Side-chain edits in a nanobody designed against a Trm112 family protein

The target is a Trm112 family protein from Rhodanobacteraceae, possibly a single domain of it: MDQRLLSLLRCPASQAPLRPLRRDELDALNRTIAAGTATLADGQPWRTPLQAALITEDRARVYRIEDGIPVMLADQAIPTIGLDGPGDA

The starting nanobody, numbered sequentially like the target and not by an antibody scheme, is: QVQLQESGGGLVQAGGSLRLSCAASGRTSGDFNMGWFRQAPGKEREFVTAINGIFGSTNYADSVKGRFTISRDNAKNTAYLQMNSLKPEDTAVYYCAGSFALNPLREEGFKYWGQGTQVTVSS

The predicted pose of the binder on its target:
Amino acid sequence: MDQRLLSLLRCPASQAPLRPLRRDELDALNRTIAAGTATLADGQPWRTPLQAALITEDRARVYRIEDGIPVMLADQAIPTIGLDGPGDA
Amino acid sequence: QVQLQESGGGLVQAGGSLRLSCAASGRTSGDFNMGWFRQAPGKEREFVTAINGIFGSTNYADSVKGRFTISRDNAKNTAYLQMNSLKPEDTAVYYCAGSFALNPLREEGFKYWGQGTQVTVSS
Repeated sequence: MDQRLLSLLRCPASQAPLRPLRRDELDALNRTIAAGTATLADGQPWRTPLQAALITEDRARVYRIEDGIPVMLADQAIPTIGLDGPGDA
Repeated sequence: QVQLQESGGGLVQAGGSLRLSCAASGRTSGDFNMGWFRQAPGKEREFVTAINGIFGSTNYADSVKGRFTISRDNAKNTAYLQMNSLKPEDTAVYYCAGSFALNPLREEGFKYWGQGTQVTVSS
């Protein structure tokens, strides 16, 4: 990921800055994906292990990187904390 | 199985502070998410706050933002709720809740519950 592009990215839901997941964070996230307990913000389960991802600096939302391209859509985030359907952050 | 045990509830004057603890025992892990709910007499149980076990991210009900702080001590498998600037409307039974789901979004997503601890805030 180009560092200049990364520095310009902002969370589409909260405007928070983003950083790459660390290796230990990615490993832990992939364990929850393998266990079947990860859900996208739109409510769909996500079951494919990640090779890379971005996280907001407040750590609330993870965004997937697919084929080197971040999926910067609020409803496609993997939330790390309670979103109770539409309208919850 | 995970067992949750709350402590630290009591009677406090408005404007005061309390710190609740929730000790988790059994088959816990760093992935275990913990949170707090509360139920006032005659009302439905409501979300107060939660902390993610992997990422440490937190969420707060609007009614407690800026006054309450959740934290976690992974070495002790214990979550804490620091409650400052307490108001009479904070009077409730406070329940510790837990889940292994990455993002337990609602009350139904929390599978483990403590017995509750009473917090009473007098005016």

All structures and effects described here come from a structural model and are plausible predictions that no experiment has checked.

The first round introduces N52L and S57R in CDR2, and the predicted effect is strongly negative. In the starting design, the binder's Asn52 and Ser57 both hydrogen-bond to the target's Thr80, and Ser57 also bonds to the backbone of target Arg59. The variant cannot be placed reliably on the target. Leucine has no polar group and arginine is far longer than serine, so either could disrupt these close-range bonds.

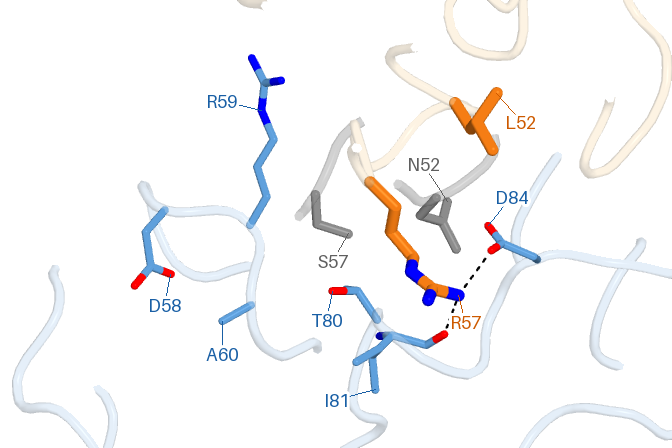
S57R and N52L near target Arg59, Thr80 and Ile81, with old side chains in gray, new ones in orange and target residues in blue. In every panel, a dashed line is a polar contact in that particular model; a bond that most other predictions lack is treated as absent in the text.

Round two combines A50L, F55W and G56T, also in CDR2, and is expected to hurt badly. The binder's Phe55 normally rests against target Glu25, Ile55 and Thr80, while Ala50 only grazes the target and Gly56 makes no lasting contact. No dependable binding mode emerges. Every edit adds bulk, so crowding is a possible cause.

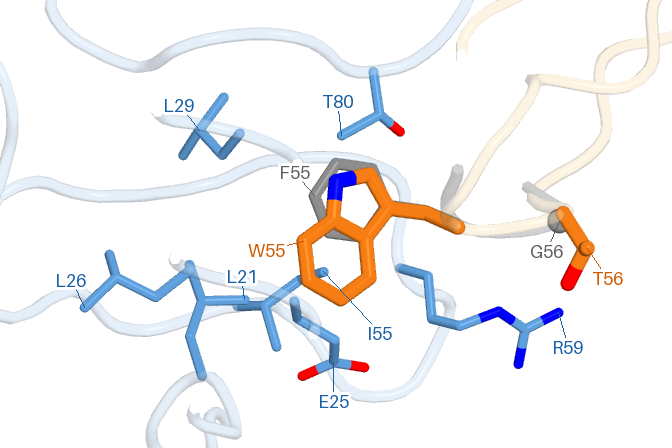
F55W and G56T, overlaid on the earlier pose, near target Leu21, Glu25, Ile55 and Thr80.

With S57L, L102E and L105W, the third variant is predicted to bind far more weakly. Its position is again uncertain. It gives up the hydroxyl of binder Ser57, enlarges a CDR3 side chain lying on target Gly82 and Leu83, and puts a charge where binder Leu102 meets target Leu29, Thr32 and Ala38. A carboxylate would probably suit that largely nonpolar patch poorly.

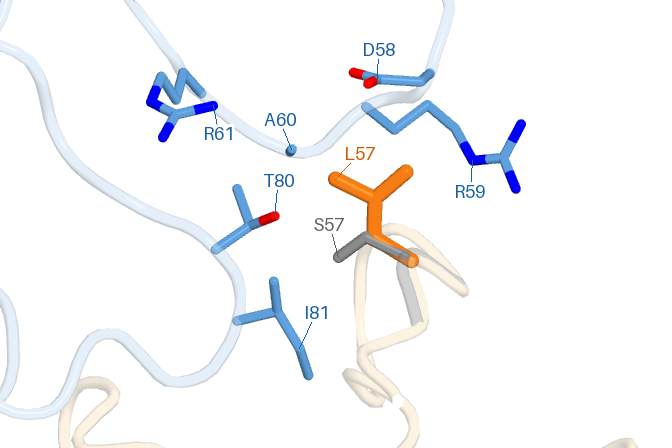
S57L, overlaid on the earlier pose, near target Arg59, Thr80 and Ile81.

Round four makes D31N in CDR1 and L105S in CDR3, and the pair is expected to help. The binder's Asn31 loses the aspartate's salt bridge to target Arg31 and merely brushes Thr32. Its Ser105 stays against target Gly82 but no longer reaches Leu83. These lost contacts do not explain the gain, though they suggest that neither is essential. The variant becomes the running best.

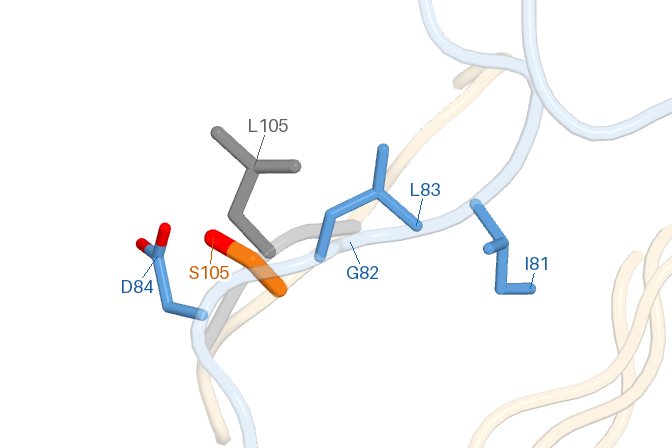
L105S beside target Gly82, Leu83 and Asp84.

The predicted effect of N52Y, N103F and S105L in round five is sharply negative. In the running best, the binder's Asn103 in CDR3 hydrogen-bonds to target Thr39 and the backbone of Pro79, while Asn52 holds Thr80. The variant has no trustworthy placement. Aromatic rings probably cannot stand in for compact amides that bond to the target's main chain, although the leucine may contribute too.

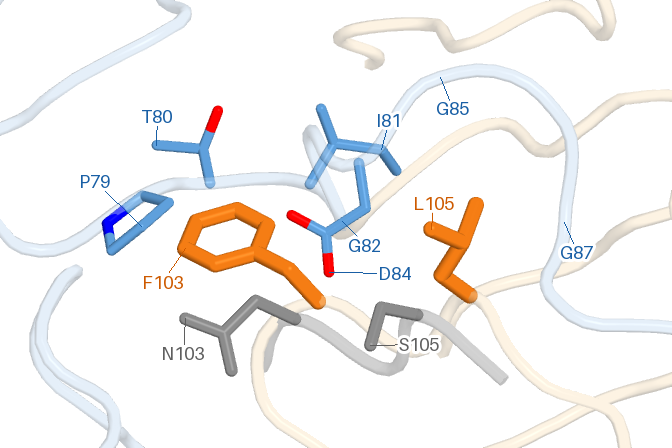
N103F and S105L, overlaid on the earlier pose, near target Pro79, Thr80, Ile81 and Gly82.

Round six pairs S57K with A101N in CDR3 and is expected to hurt. The binder's Lys57 lies along target Arg59 and Ala60 without the serine's hydrogen bonds to Thr80, while Asn101, like the alanine, hardly meets target Thr37. Binder Phe55 gains contact with target Leu29 and Val62, but this apparently does not make up for the missing bonds.

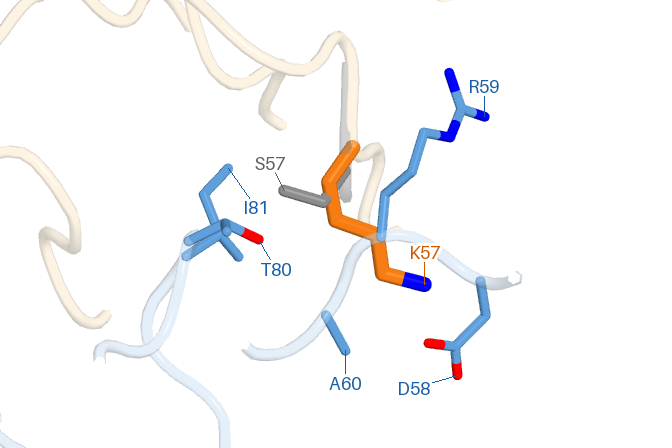
S57K near target Arg59, Ala60 and Thr80.

In round seven, S57I and P104A give a design predicted to bind more weakly. The binder's Ile57 sits against target Ala60, Thr80 and Ile81 but has no hydroxyl to offer Thr80. Ala104, like the proline, is marginal to the interface, yet neighbouring Asn103 loses its bonds to the backbone of target Thr39 and Pro79. Removing the proline may loosen CDR3, or the isoleucine may shift the whole binder.

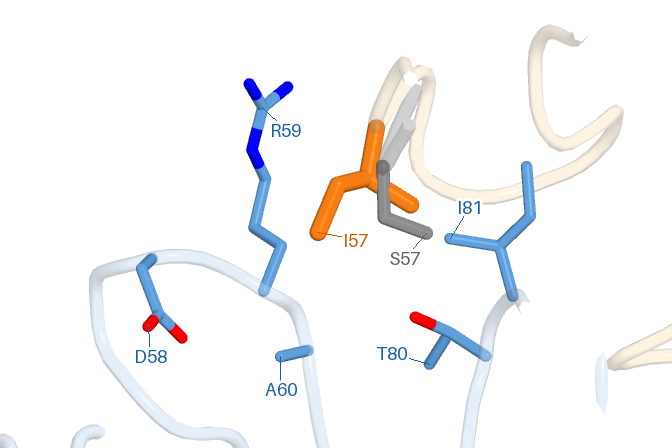
S57I near target Ala60, Thr80 and Ile81.

Round eight brings N33T in CDR1 and A101Y in CDR3, with a positive predicted effect. The binder's Tyr101 lies against target Thr37, which alanine scarcely reached, and Thr33 comes just within reach of target Ile81. The backbone of binder Phe100 gains a hydrogen bond to Thr37, while Ser57 and Leu102 add contact with target Ile81 and Thr80, respectively. The ring may help seat CDR3, though the two edits share the credit. Both join the running best.

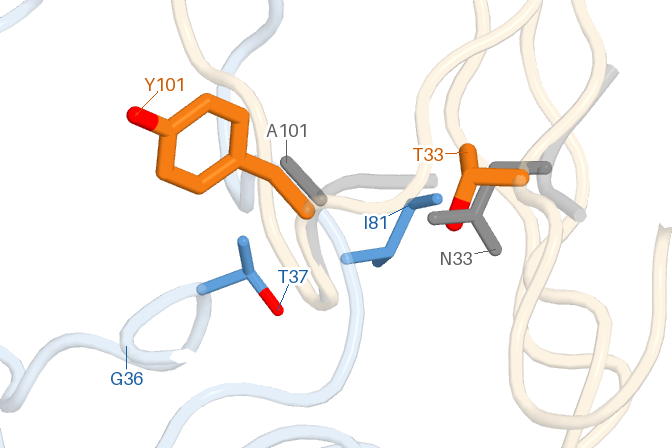
A101Y and N33T near target Gly36, Thr37 and Ile81.

G30S in CDR1 and N59T in CDR2, tested in round nine, are expected to hurt. The binder's Asn59 spans target Ile81, Gly82 and Asp84 and bonds to the Gly82 backbone, whereas threonine keeps only the Ile81 contact. Binder Ser30 adds just a faint touch on target Arg31. Either the smaller footprint or the loss of a flexible glycine could be responsible.

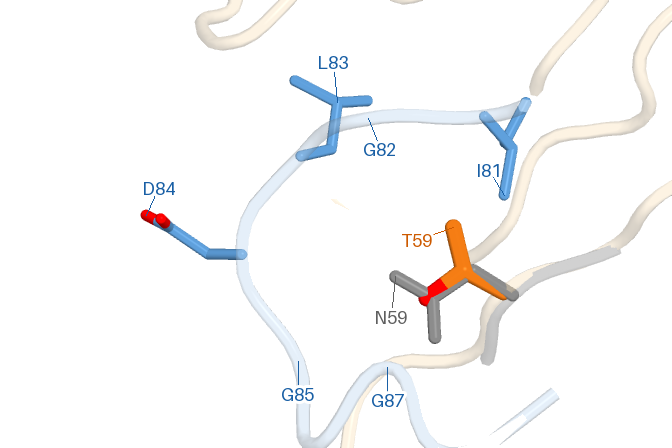
N59T near target Ile81, Gly82 and Asp84.

Round ten restores three starting residues through N31D, Y101A and S105L, and the predicted effect is negative. The salt bridge to target Arg31 and the contact with target Leu83 return, and binder Ala101 still meets Thr37. However, the backbone bond from binder Phe100 to Thr37 disappears. The restored contacts seem to be worth less than a well-seated CDR3.

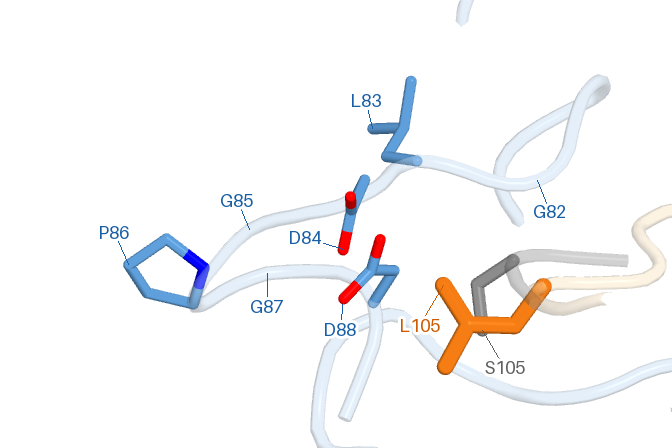
S105L near target Gly82, Leu83 and Asp84.

The eleventh variant, carrying N52Q, N103I and S105L, is predicted to bind much more weakly. The binder's Gln52 still touches target Thr80 but no longer bonds to its backbone, and Ser57 loses its bond to that backbone too. Ile103 covers target Pro79, Thr80 and Ile81 without any of the asparagine's hydrogen bonds, and Leu105 finds no steady partner. Contact alone appears insufficient here, and even an amide one carbon longer misses its bond.

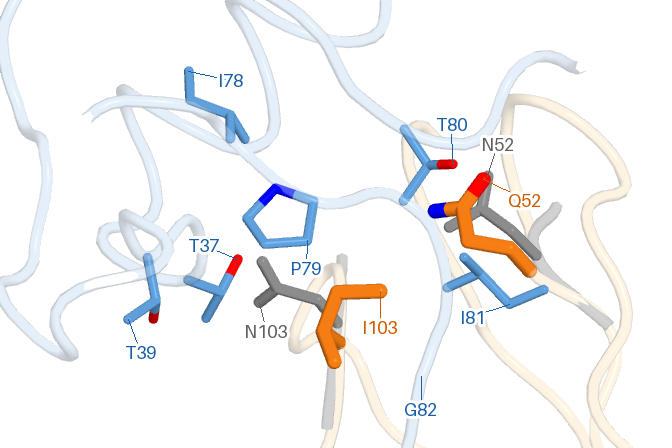
N103I and N52Q near target Thr39, Pro79, Thr80 and Ile81.

Round twelve makes I54M in CDR2 and N103D, which together are expected to hurt greatly. The binder's Met54 keeps the isoleucine's contact with target Ala28 and extends to Leu29. Asp103 bonds to the backbone of target Gly82 instead of Thr39 and Pro79, while binder Phe55 leaves target Leu21 and Leu102 leaves Ala38. Aspartate matches asparagine in shape but cannot donate a hydrogen bond to a backbone carbonyl, a likely reason for the rearrangement, although methionine may share the blame.

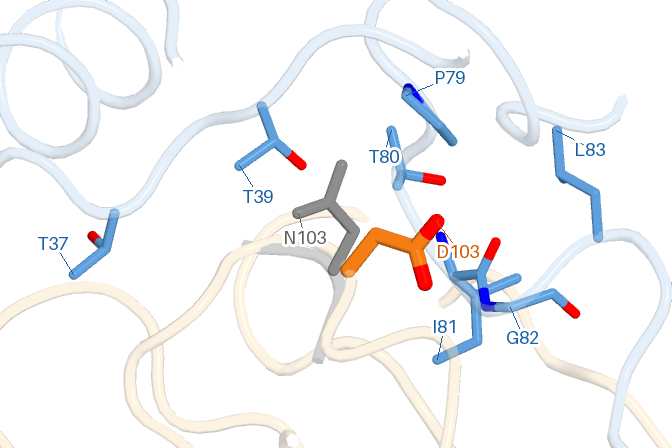
N103D near target Thr39, Pro79 and Gly82.

F32L in CDR1, N59T and F100L in CDR3 make up round thirteen, and the design is predicted to bind more tightly. The binder's Leu32 has no steady target contact, Leu100 keeps the backbone bond to target Thr37, and Thr59 again touches only Ile81. Binder Leu102 exchanges target Thr80 for Thr32. The contacts offer no clear explanation, though the leucines might let the loops settle better. Since N59T also appears in the unfavorable ninth round, its effect may depend on the accompanying edits. All three enter the running best.

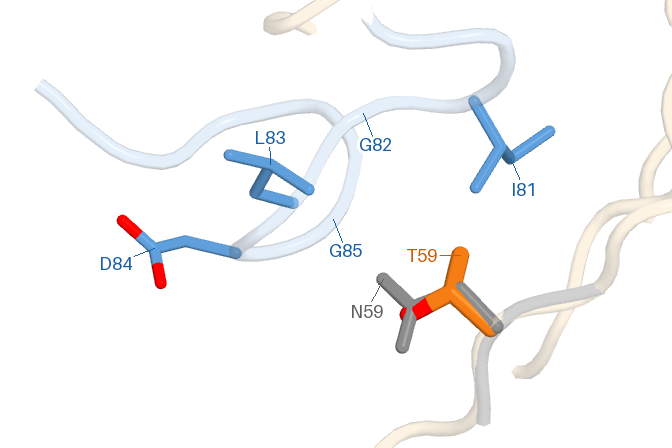
N59T beside target Ile81, Gly82 and Asp84.

For N52K and Y101F in round fourteen, the predicted effect is strongly negative, and no reliable complex is obtained. Phenylalanine keeps the ring that lies on target Thr37, whereas lysine puts a long, charged chain in place of the amide bonded to target Thr80. The lysine is the likelier cause, since every replacement of binder Asn52 has accompanied a large loss, although always alongside other edits.

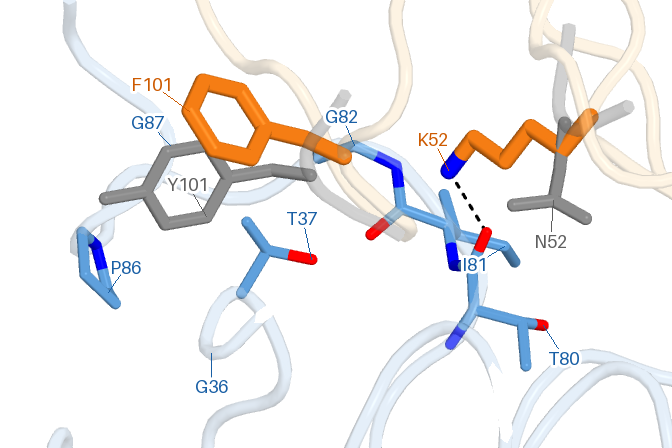
Y101F and N52K near target Thr37, Thr80 and Ile81.

Round fifteen, with S57G and Y101L, is expected to hurt considerably. The binder's Leu101 still contacts target Thr37, but Gly57 forfeits the hydrogen bonds to Thr80 and only skims target Arg59 and Ile81. With both larger and smaller residues faring poorly at position 57, the missing hydroxyl is a better common explanation than crowding, though losing the tyrosine may also matter.

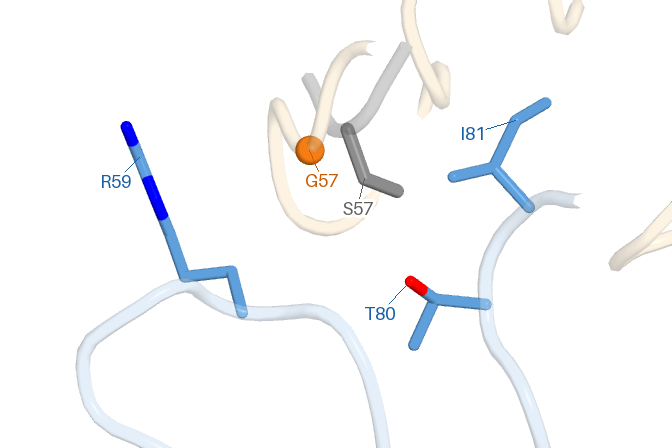
S57G near target Arg59, Thr80 and Ile81.

In round sixteen, L100V and S105L yield a variant predicted to bind more weakly. The binder's Val100 retains the backbone bond to target Thr37, and Leu105 rests on Gly82 where serine only grazed Gly87. The contacts do not account for the decline, but every variant that restores Leu105 has fallen behind the running best.

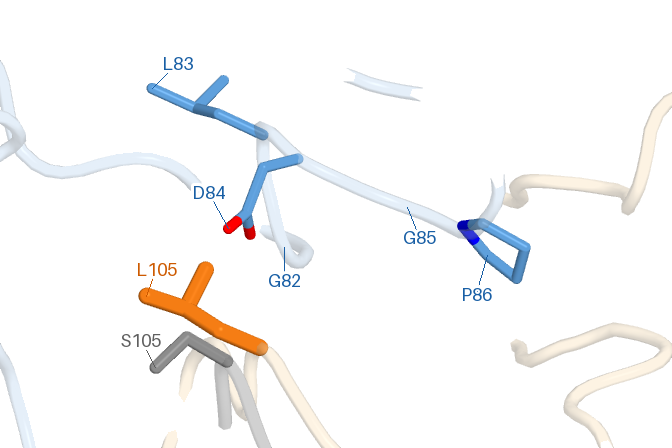
S105L beside target Gly82, Leu83 and Asp84.

The best design overall is therefore that of round thirteen, which carries D31N, F32L, N33T, N59T, F100L, A101Y and L105S. It has a confidently modelled interface and is predicted to bind far more tightly than the starting nanobody.

Its sequence is: QVQLQESGGGLVQAGGSLRLSCAASGRTSGNLTMGWFRQAPGKEREFVTAINGIFGSTTYADSVKGRFTISRDNAKNTAYLQMNSLKPEDTAVYYCAGSLYLNPSREEGFKYWGQGTQVTVSS

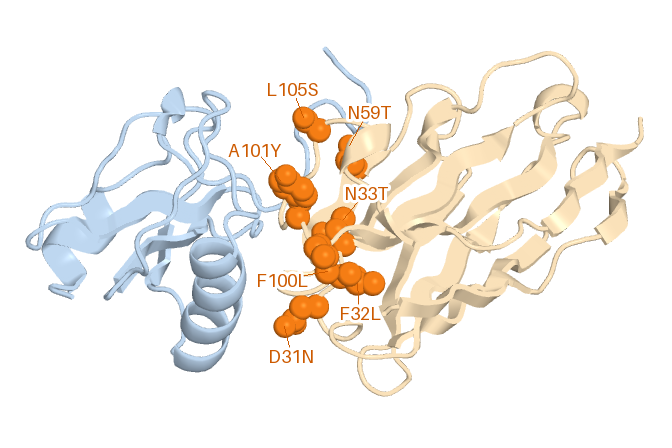
The whole final complex, with the target in pale blue, the binder in pale orange and the side chains that differ from the start as orange spheres.

The predictions favor a binder that meets the target's loops with short, precisely placed polar side chains: Asn52 and Ser57 for target Thr80, and Asn103 for target Thr39 and Pro79. Around these they favor nonpolar cover, with binder Ile54 on target Ala28, Phe55 against Leu21, Glu25, Ile55 and Thr80, and Leu102 on Thr32 and Ala38. Target Thr37 is best served by backbone hydrogen bonds from binder positions 100 and 102, with a tyrosine between them. A threonine at binder position 59 suffices for target Ile81, serine is preferred to leucine at 105, and the salt bridge to target Arg31 appears dispensable. Because the edits come in combinations, each preference is an inference, but the most consistent is to avoid longer, charged or nonpolar replacements at binder positions 52, 57 and 103, even where they add contact.